# Side-chain swaps in a minibinder against a Seminavis C2 domain protein

The target is a C2 domain-containing protein from Seminavis robusta.

Target sequence: MTTLEIEEHIAILIEISSGKDLLIGDINSSDPYVVVSMGKHGIVHKTKYRKKTLNPEWTPSHNSTYVLSTPSYKLIDAGGLTFNVKDYDVASSDEDLGTIEVTTEELITEGNAVRVVERDITPPPEAAGKPAGKLTIRFRKATPEDEASLAKGEMKRFF

Starting binder: QTLEERLREALEEYGGSPESYLEELRRLFPEAADFFQELSEQVEEAMAAAAEADEDGGGAAAWWEQNKWQYFWSVVRYLEQQQQ

A model of the two together, with the target as the first chain:
């Protein structure tokens, strides 16, 4: 921990923007979506899937954006957020396409600055050693207006 | 057992629909009925917005399974604040 003061309650606006060169989980492609979790506290968000692409872009209509609103101790205890890319399949279990981690320190920003993280995906064990693509995440402090807009299901850009 | 764990158990058991989940929450926490009414209205509004979007939807159940986590965490947040 640096000299940065951490508020008891935090609200972070997070967009899961895009993936690039993802693993193939279906026959020749994937239907990728992202599950976000906070350590032992479990799932905090899911995007919708993008049909048949290894280079997905998630938009507001695909649940790309959410607010993580939590007592800070929960995020600190978790060490950050895990973003798990999965391949949606109607007929069988969804395939694991790998993960990225974004640490608590990265997520807690000073001021209203937007942070952009583009990170190599760590492949799942069954694809160990293979390149698994990249995931791009954007985040900033959330405002009450952001929370109200998302609660109403508004399909707008927040970044 | 923490409040968060109790609420997750309720979501696991009654979270097949927003109606069953919110009904159980009203039973468990009757003092928060106004909050649950507001949350119910937010769920209905968001579901209506999603139905009008150009979605390859699986219907209301699929929408709820994809989106229920934001409402779960809203409940956790609200009730934890009431304990302070």
């Amino acid at each position: 921990m640096t000299t940065l003061e951490i508020e008891e309650h935090i609200a972070i606006l997070i967009e899961i923007s895009s993936g690039k060169d993802l693993l193939i989980g279906d026959i020749n492609s994937s239907d990728p979506y992202v599950v976000v979790s906070m350590g032992k506290h479990g799932i905090v968000h899911k995007t919708k899937y993008r049909k048949k692409t290894l280079n997905p872009e998630w938009t507001p209509s695909h649940n790309s954006t959410y607010v993580l609103s939590t007592p800070s101790y929960k995020l600190i205890d978790a060490g950050g957020l895990t973003f798990n890319v999965k391949d949606y399949d109607v007929a069988s279990s969804d395939e694991d396409l790998g993960t990225i981690e974004v640490t608590t320190e990265e997520l807690i920003t000073e001021g209203n600055a937007v942070r952009v993280v583009e990170r190599d995906i760590t492949p799942p064990p069954e694809a160990a050693g293979k390149p698994a693509g990249k995931l791009t995440i954007r985040f900033r402090k959330a405002t009450p207006e952001d929370e109200a807009s998302l609660a109403k299901g508004e399909m707008k850009r927040f970044f | 057992q923490t409040l968060e764990e109790r609420l997750r158990e309720a979501l696991e058991e009654y979270g097949g629909s927003p109606e069953s989940y919110l009904e159980e929450l009203r039973r468990l926490f009757p003092e928060a009925a106004d909050f649950f009414q507001e949350l119910s209205e937010q769920v209905e509004e968001a579901m209506a917005a999603a139905a009008e979007a150009d979605e390859d939807g699986g219907g209301a159940a699929a929408w709820w399974e994809q989106n229920k986590w934001q409402y779960f965490w809203s409940v956790v947040r609200y009730l934890e604040q009431q304990q302070q």

Every structure and binding effect described here is a computational prediction, not a measurement.

## Helix 4 and its neighbors

Calculations indicate that the first mutant, E13R with W73I, strongly disfavors complex formation relative to the starting design, our baseline. Binder E13 has no stable target contact, while W73 rests against target H41 and V44 and hydrogen-bonds to the I43 backbone. The mutant has no reliable docking position. Losing the tryptophan is the likelier cause, but the swaps come together.

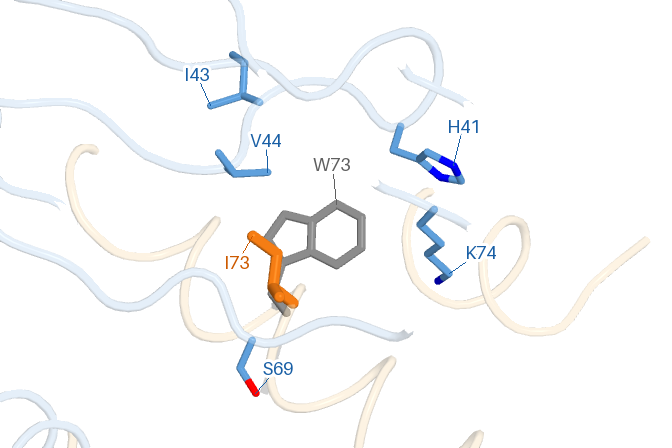
W73I overlaid on the baseline pose near target H41, I43 and V44, with the old side chain gray, the new one orange and target residues blue. Here and below, any dashes link polar atoms that lie close in one sampled model; the description keeps to bonds found in a majority of the models.

Consider E80L, which is predicted to worsen binding sharply. Binder E80, on helix 4, forms a salt bridge with target K74. Leucine cannot pair with that charge, which may be why no convincing complex emerges.

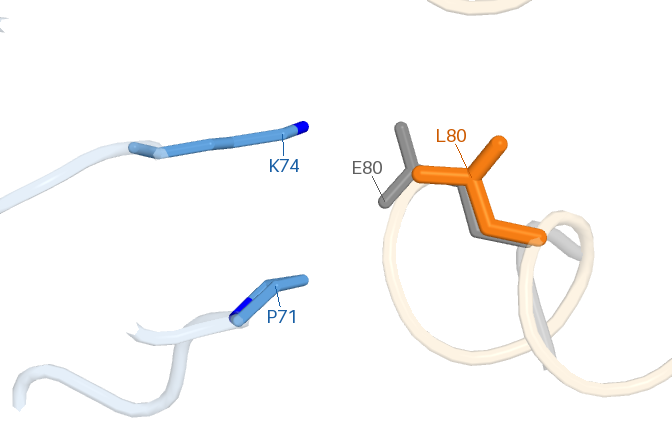
E80L overlaid on the baseline pose, near target P71 and K74.

Against the baseline, Q66K likely loses on binding by a wide margin. Binder Q66 lies against target K48, and the mutant's placement is uncertain. A plausible reason is repulsion from putting one lysine beside another.

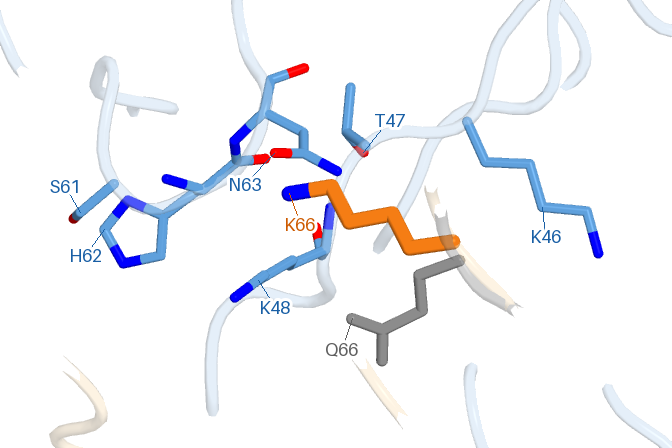
Q66K overlaid on the baseline pose, near target K46, K48 and N63.

With E45Y, predicted binding holds about steady. Binder E45, on helix 3, only grazes target K152, and tyrosine does the same. Neither side chain seems to contribute much, and the baseline stays.

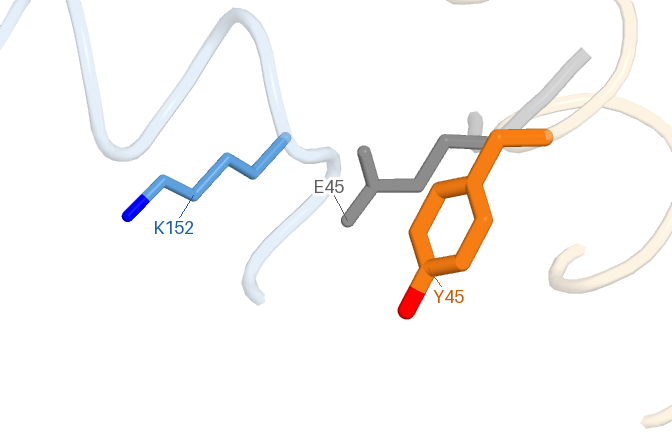
E45Y beside target K152.

For binding to the target, R77A is predicted to be highly detrimental. Binder R77 leans on target S69 and hydrogen-bonds to its backbone. Alanine has neither the reach nor the hydrogen-bond donors, which probably explains why the mutant cannot be placed reliably.

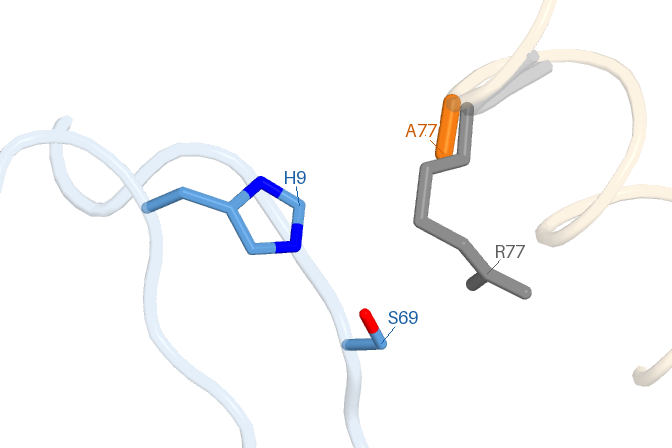
R77A overlaid on the baseline pose, near target H9 and S69.

## Around target H41

After R8N, the binder likely binds much more loosely. R8 reaches from binder helix 1 to hydrogen-bond with the backbone of target H41. Asparagine can donate hydrogen bonds too, but is presumably too short here, and the docking becomes uncertain.

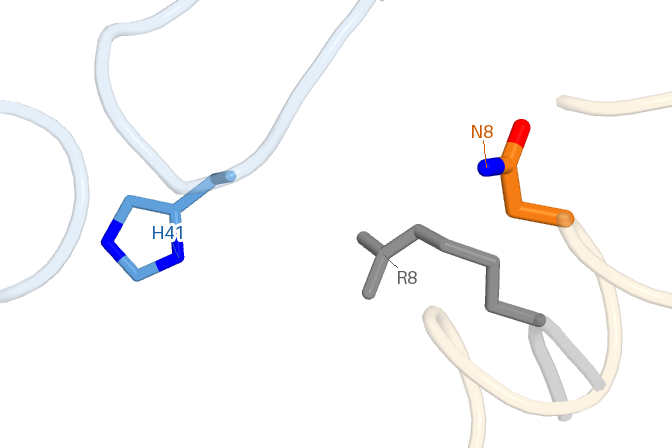
R8N beside target H41.

Calculations indicate that W73L alone strongly disfavors the complex. Leucine is hydrophobic, but it lacks the broad ring that covers target H41 and V44 and the ring NH that can bond to the I43 backbone. No dependable pose remains, suggesting that hydrophobicity is not enough.

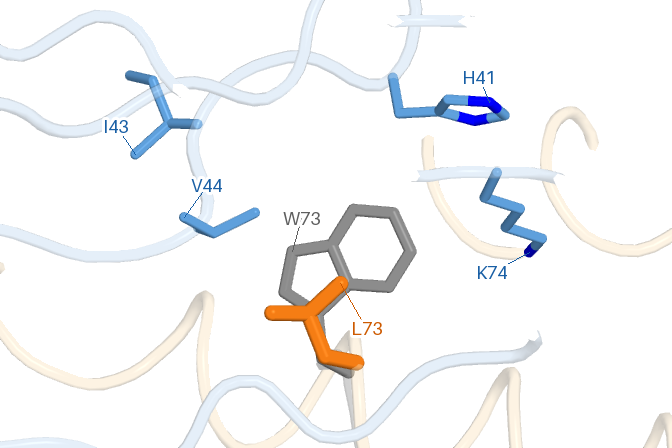
W73L overlaid on the baseline pose, near target H41, I43 and V44.

Consider Q42I with W73E, a pair expected to weaken binding severely. Binder Q42, on helix 3, only brushes target A151, whereas glutamate at 73 puts a charge where the ring sat against target H41 and V44. The mutant has no clear binding mode. W73E is the natural suspect given W73L, though Q42I is not tested separately.

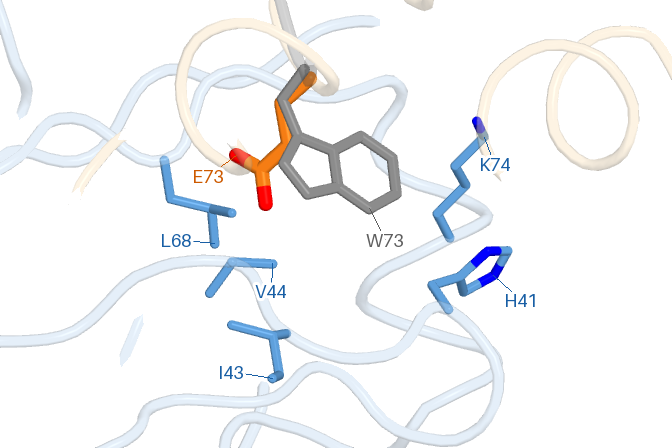
W73E overlaid on the baseline pose, near target H41, I43 and V44.

Compared with the baseline, E4V likely loses heavily on binding. Binder E4 both touches and hydrogen-bonds to target H41, and also forms a salt bridge with K74. Short, nonpolar valine can make neither polar interaction, probably explaining the lack of a trustworthy pose.

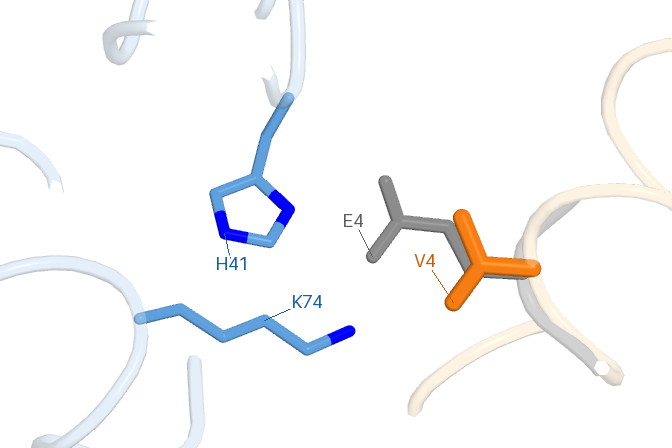
E4V overlaid on the baseline pose, near target H41 and K74.

## Helix 3 and the central contacts

With E45L, predicted binding improves, and this mutant becomes the baseline. The contacts do not explain it: glutamate grazes target K152, and leucine has no persistent target contact in this model. Charge removal alone seems insufficient, since tyrosine was neutral. Leucine's preference for helices might help.

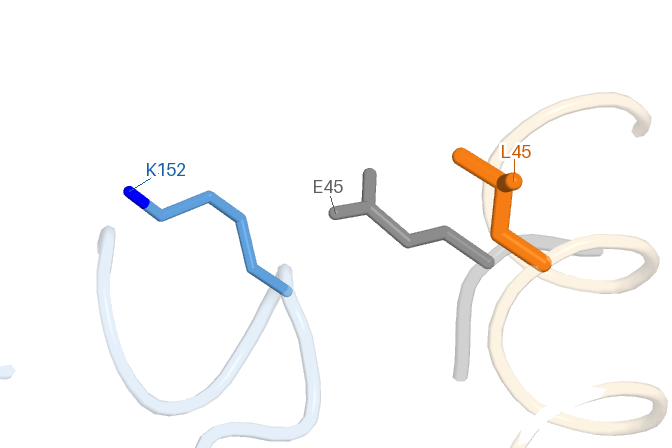
E45L beside target K152.

For binding, R8Q with Q66H is predicted to be very damaging. The swaps replace the binder's arginine at the target H41 backbone and its glutamine against target K48, leaving no credible docked structure. Shortening position 8 would fit the R8N result, but either swap could be responsible.

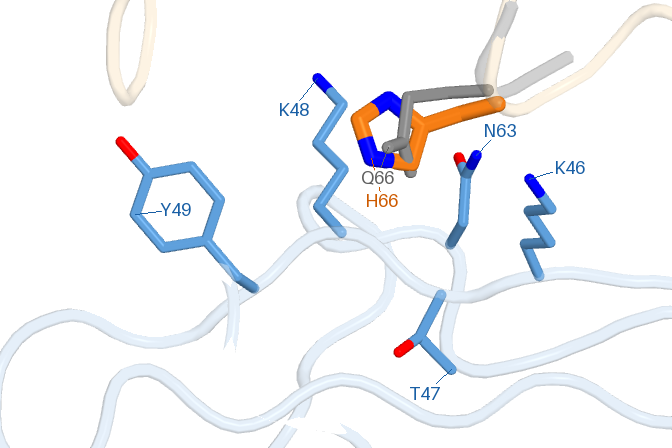
Q66H overlaid on the baseline pose, near target T47, K48 and N63.

After W73L, now on the L45 baseline, the binder likely binds far more loosely. Its placement is again unresolved, so L45 apparently cannot make up for the tryptophan's contacts with target H41, I43 and V44.

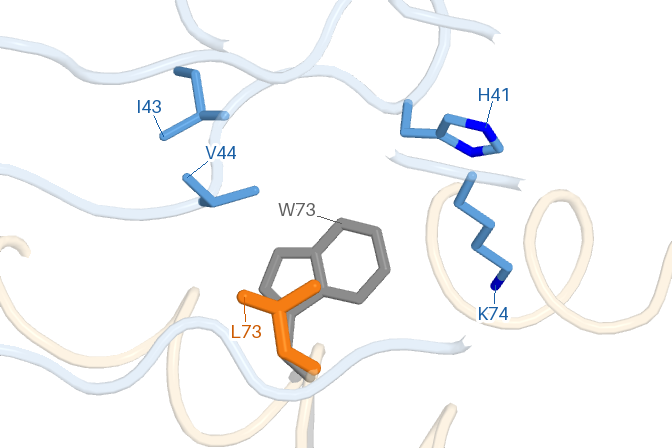
W73L overlaid on the L45 baseline pose, near target H41, I43 and V44.

Calculations indicate that A53V favors complex formation. Alanine at this helix 3 position has no lasting target contact, while valine reaches target M155. Its two extra methyl groups plausibly add hydrophobic packing against the methionine. V53 joins L45 in the baseline.

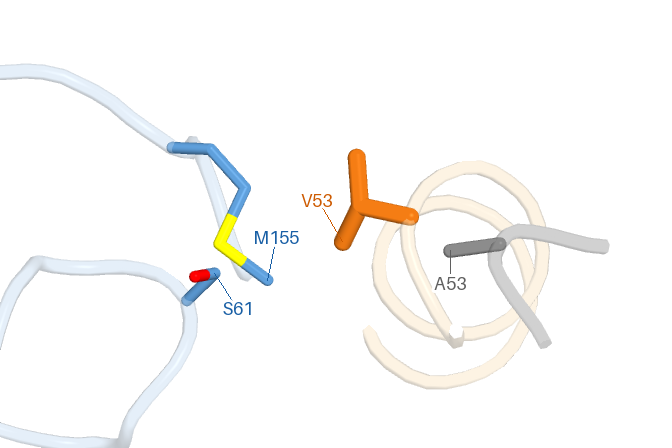
A53V beside target S61 and M155.

## Polar positions along helix 4

Consider Q70E, which is predicted to hurt binding badly. In the current baseline, binder Q70 hydrogen-bonds to the backbone of target A151. Glutamate is nearly the same shape, but trades the amide donor for a negative charge that would suit a backbone carbonyl poorly. That may be why no reliable pose is found.

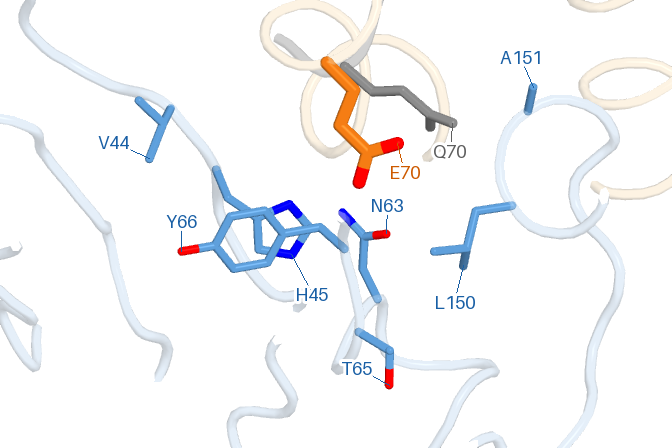
Q70E overlaid on the baseline pose, near target L150 and A151.

Against the baseline, R77Y likely falls far behind on binding. Binder R77 now contacts target H9 and S69, hydrogen-bonding to both the backbone and side chain of S69. With tyrosine, the docking is indeterminate. Taken with R77A, this suggests that arginine's flexible reach and multiple donors matter more than bulk.

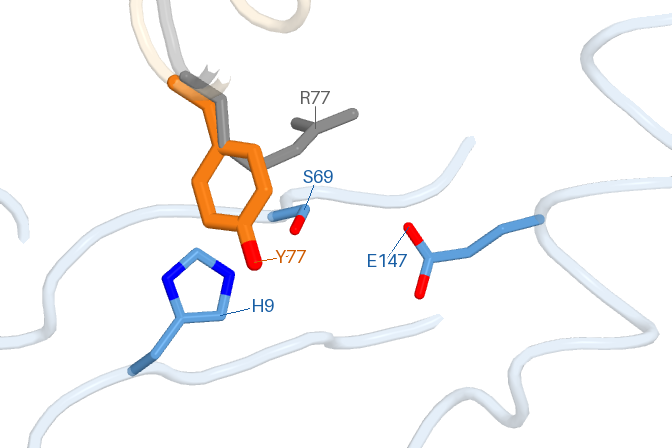
R77Y overlaid on the baseline pose, near target H9, S69 and E147.

With Q66M and N67G together, predicted binding improves, and both are kept. Binder Q66 touches target K48 and makes a hydrogen bond to N63 through its own backbone, whereas methionine nestles against T47, K48 and N63. Glycine gives up N67's hydrogen bond to target N63 and barely reaches it. Binder D54 also gains a salt bridge with target K48. Broader packing and the new charge pair may outweigh the lost bonds, but neither swap can be credited alone.

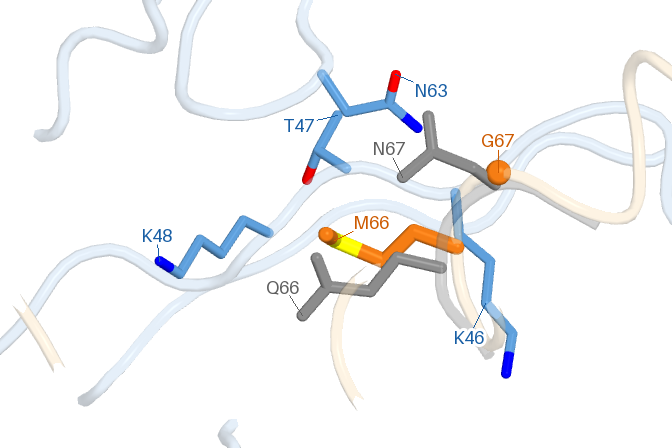
Q66M and N67G near target K46, T47, K48 and N63.

## What this target wants

The best design carries E45L, A53V, Q66M and N67G. It docks confidently and is predicted to bind far better than the start.

Final binder: QTLEERLREALEEYGGSPESYLEELRRLFPEAADFFQELSEQVELAMAAAAEVDEDGGGAAAWWEMGKWQYFWSVVRYLEQQQQ

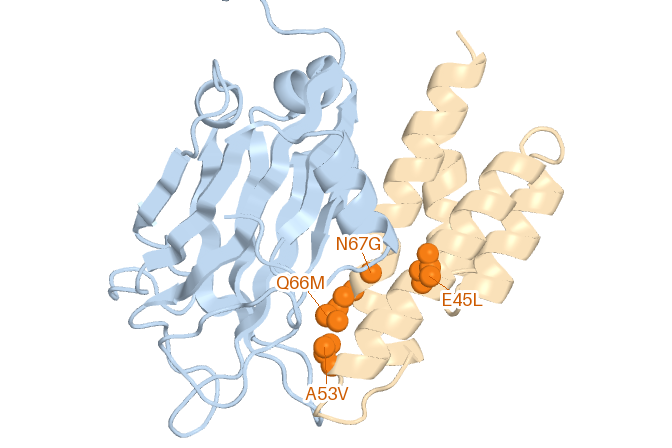
The whole final complex, with the target pale blue, the binder pale orange and side chains changed from the start as orange spheres.

The predictions favor keeping the anchors on binder helices 1 and 4. Position 73 wants tryptophan, for packing and a backbone hydrogen bond along target H41 to V44. Glutamates at 4 and 80 pair with target K74. Arginine suits position 8, at the target H41 backbone, and position 77, at target S69 and, in the final model, E147. Position 70 wants a neutral amide for the target L150 and A151 backbone.

The predicted gains come from nonpolar side chains around those anchors. In the final model, binder L45 does rest on target K152, V53 on S61 and M155, and M66, introduced with G67, on T47, K48 and N63. Binder D54 and D56 meet target K48 with opposite charges, and D56 also pairs with K51, though neither aspartate is tested by a swap.

The models argue against replacing W73 with a smaller side chain, substituting either anchoring arginine, or removing the acids facing target K74. They also disfavor a positive charge at binder position 66 and a negative one at 70.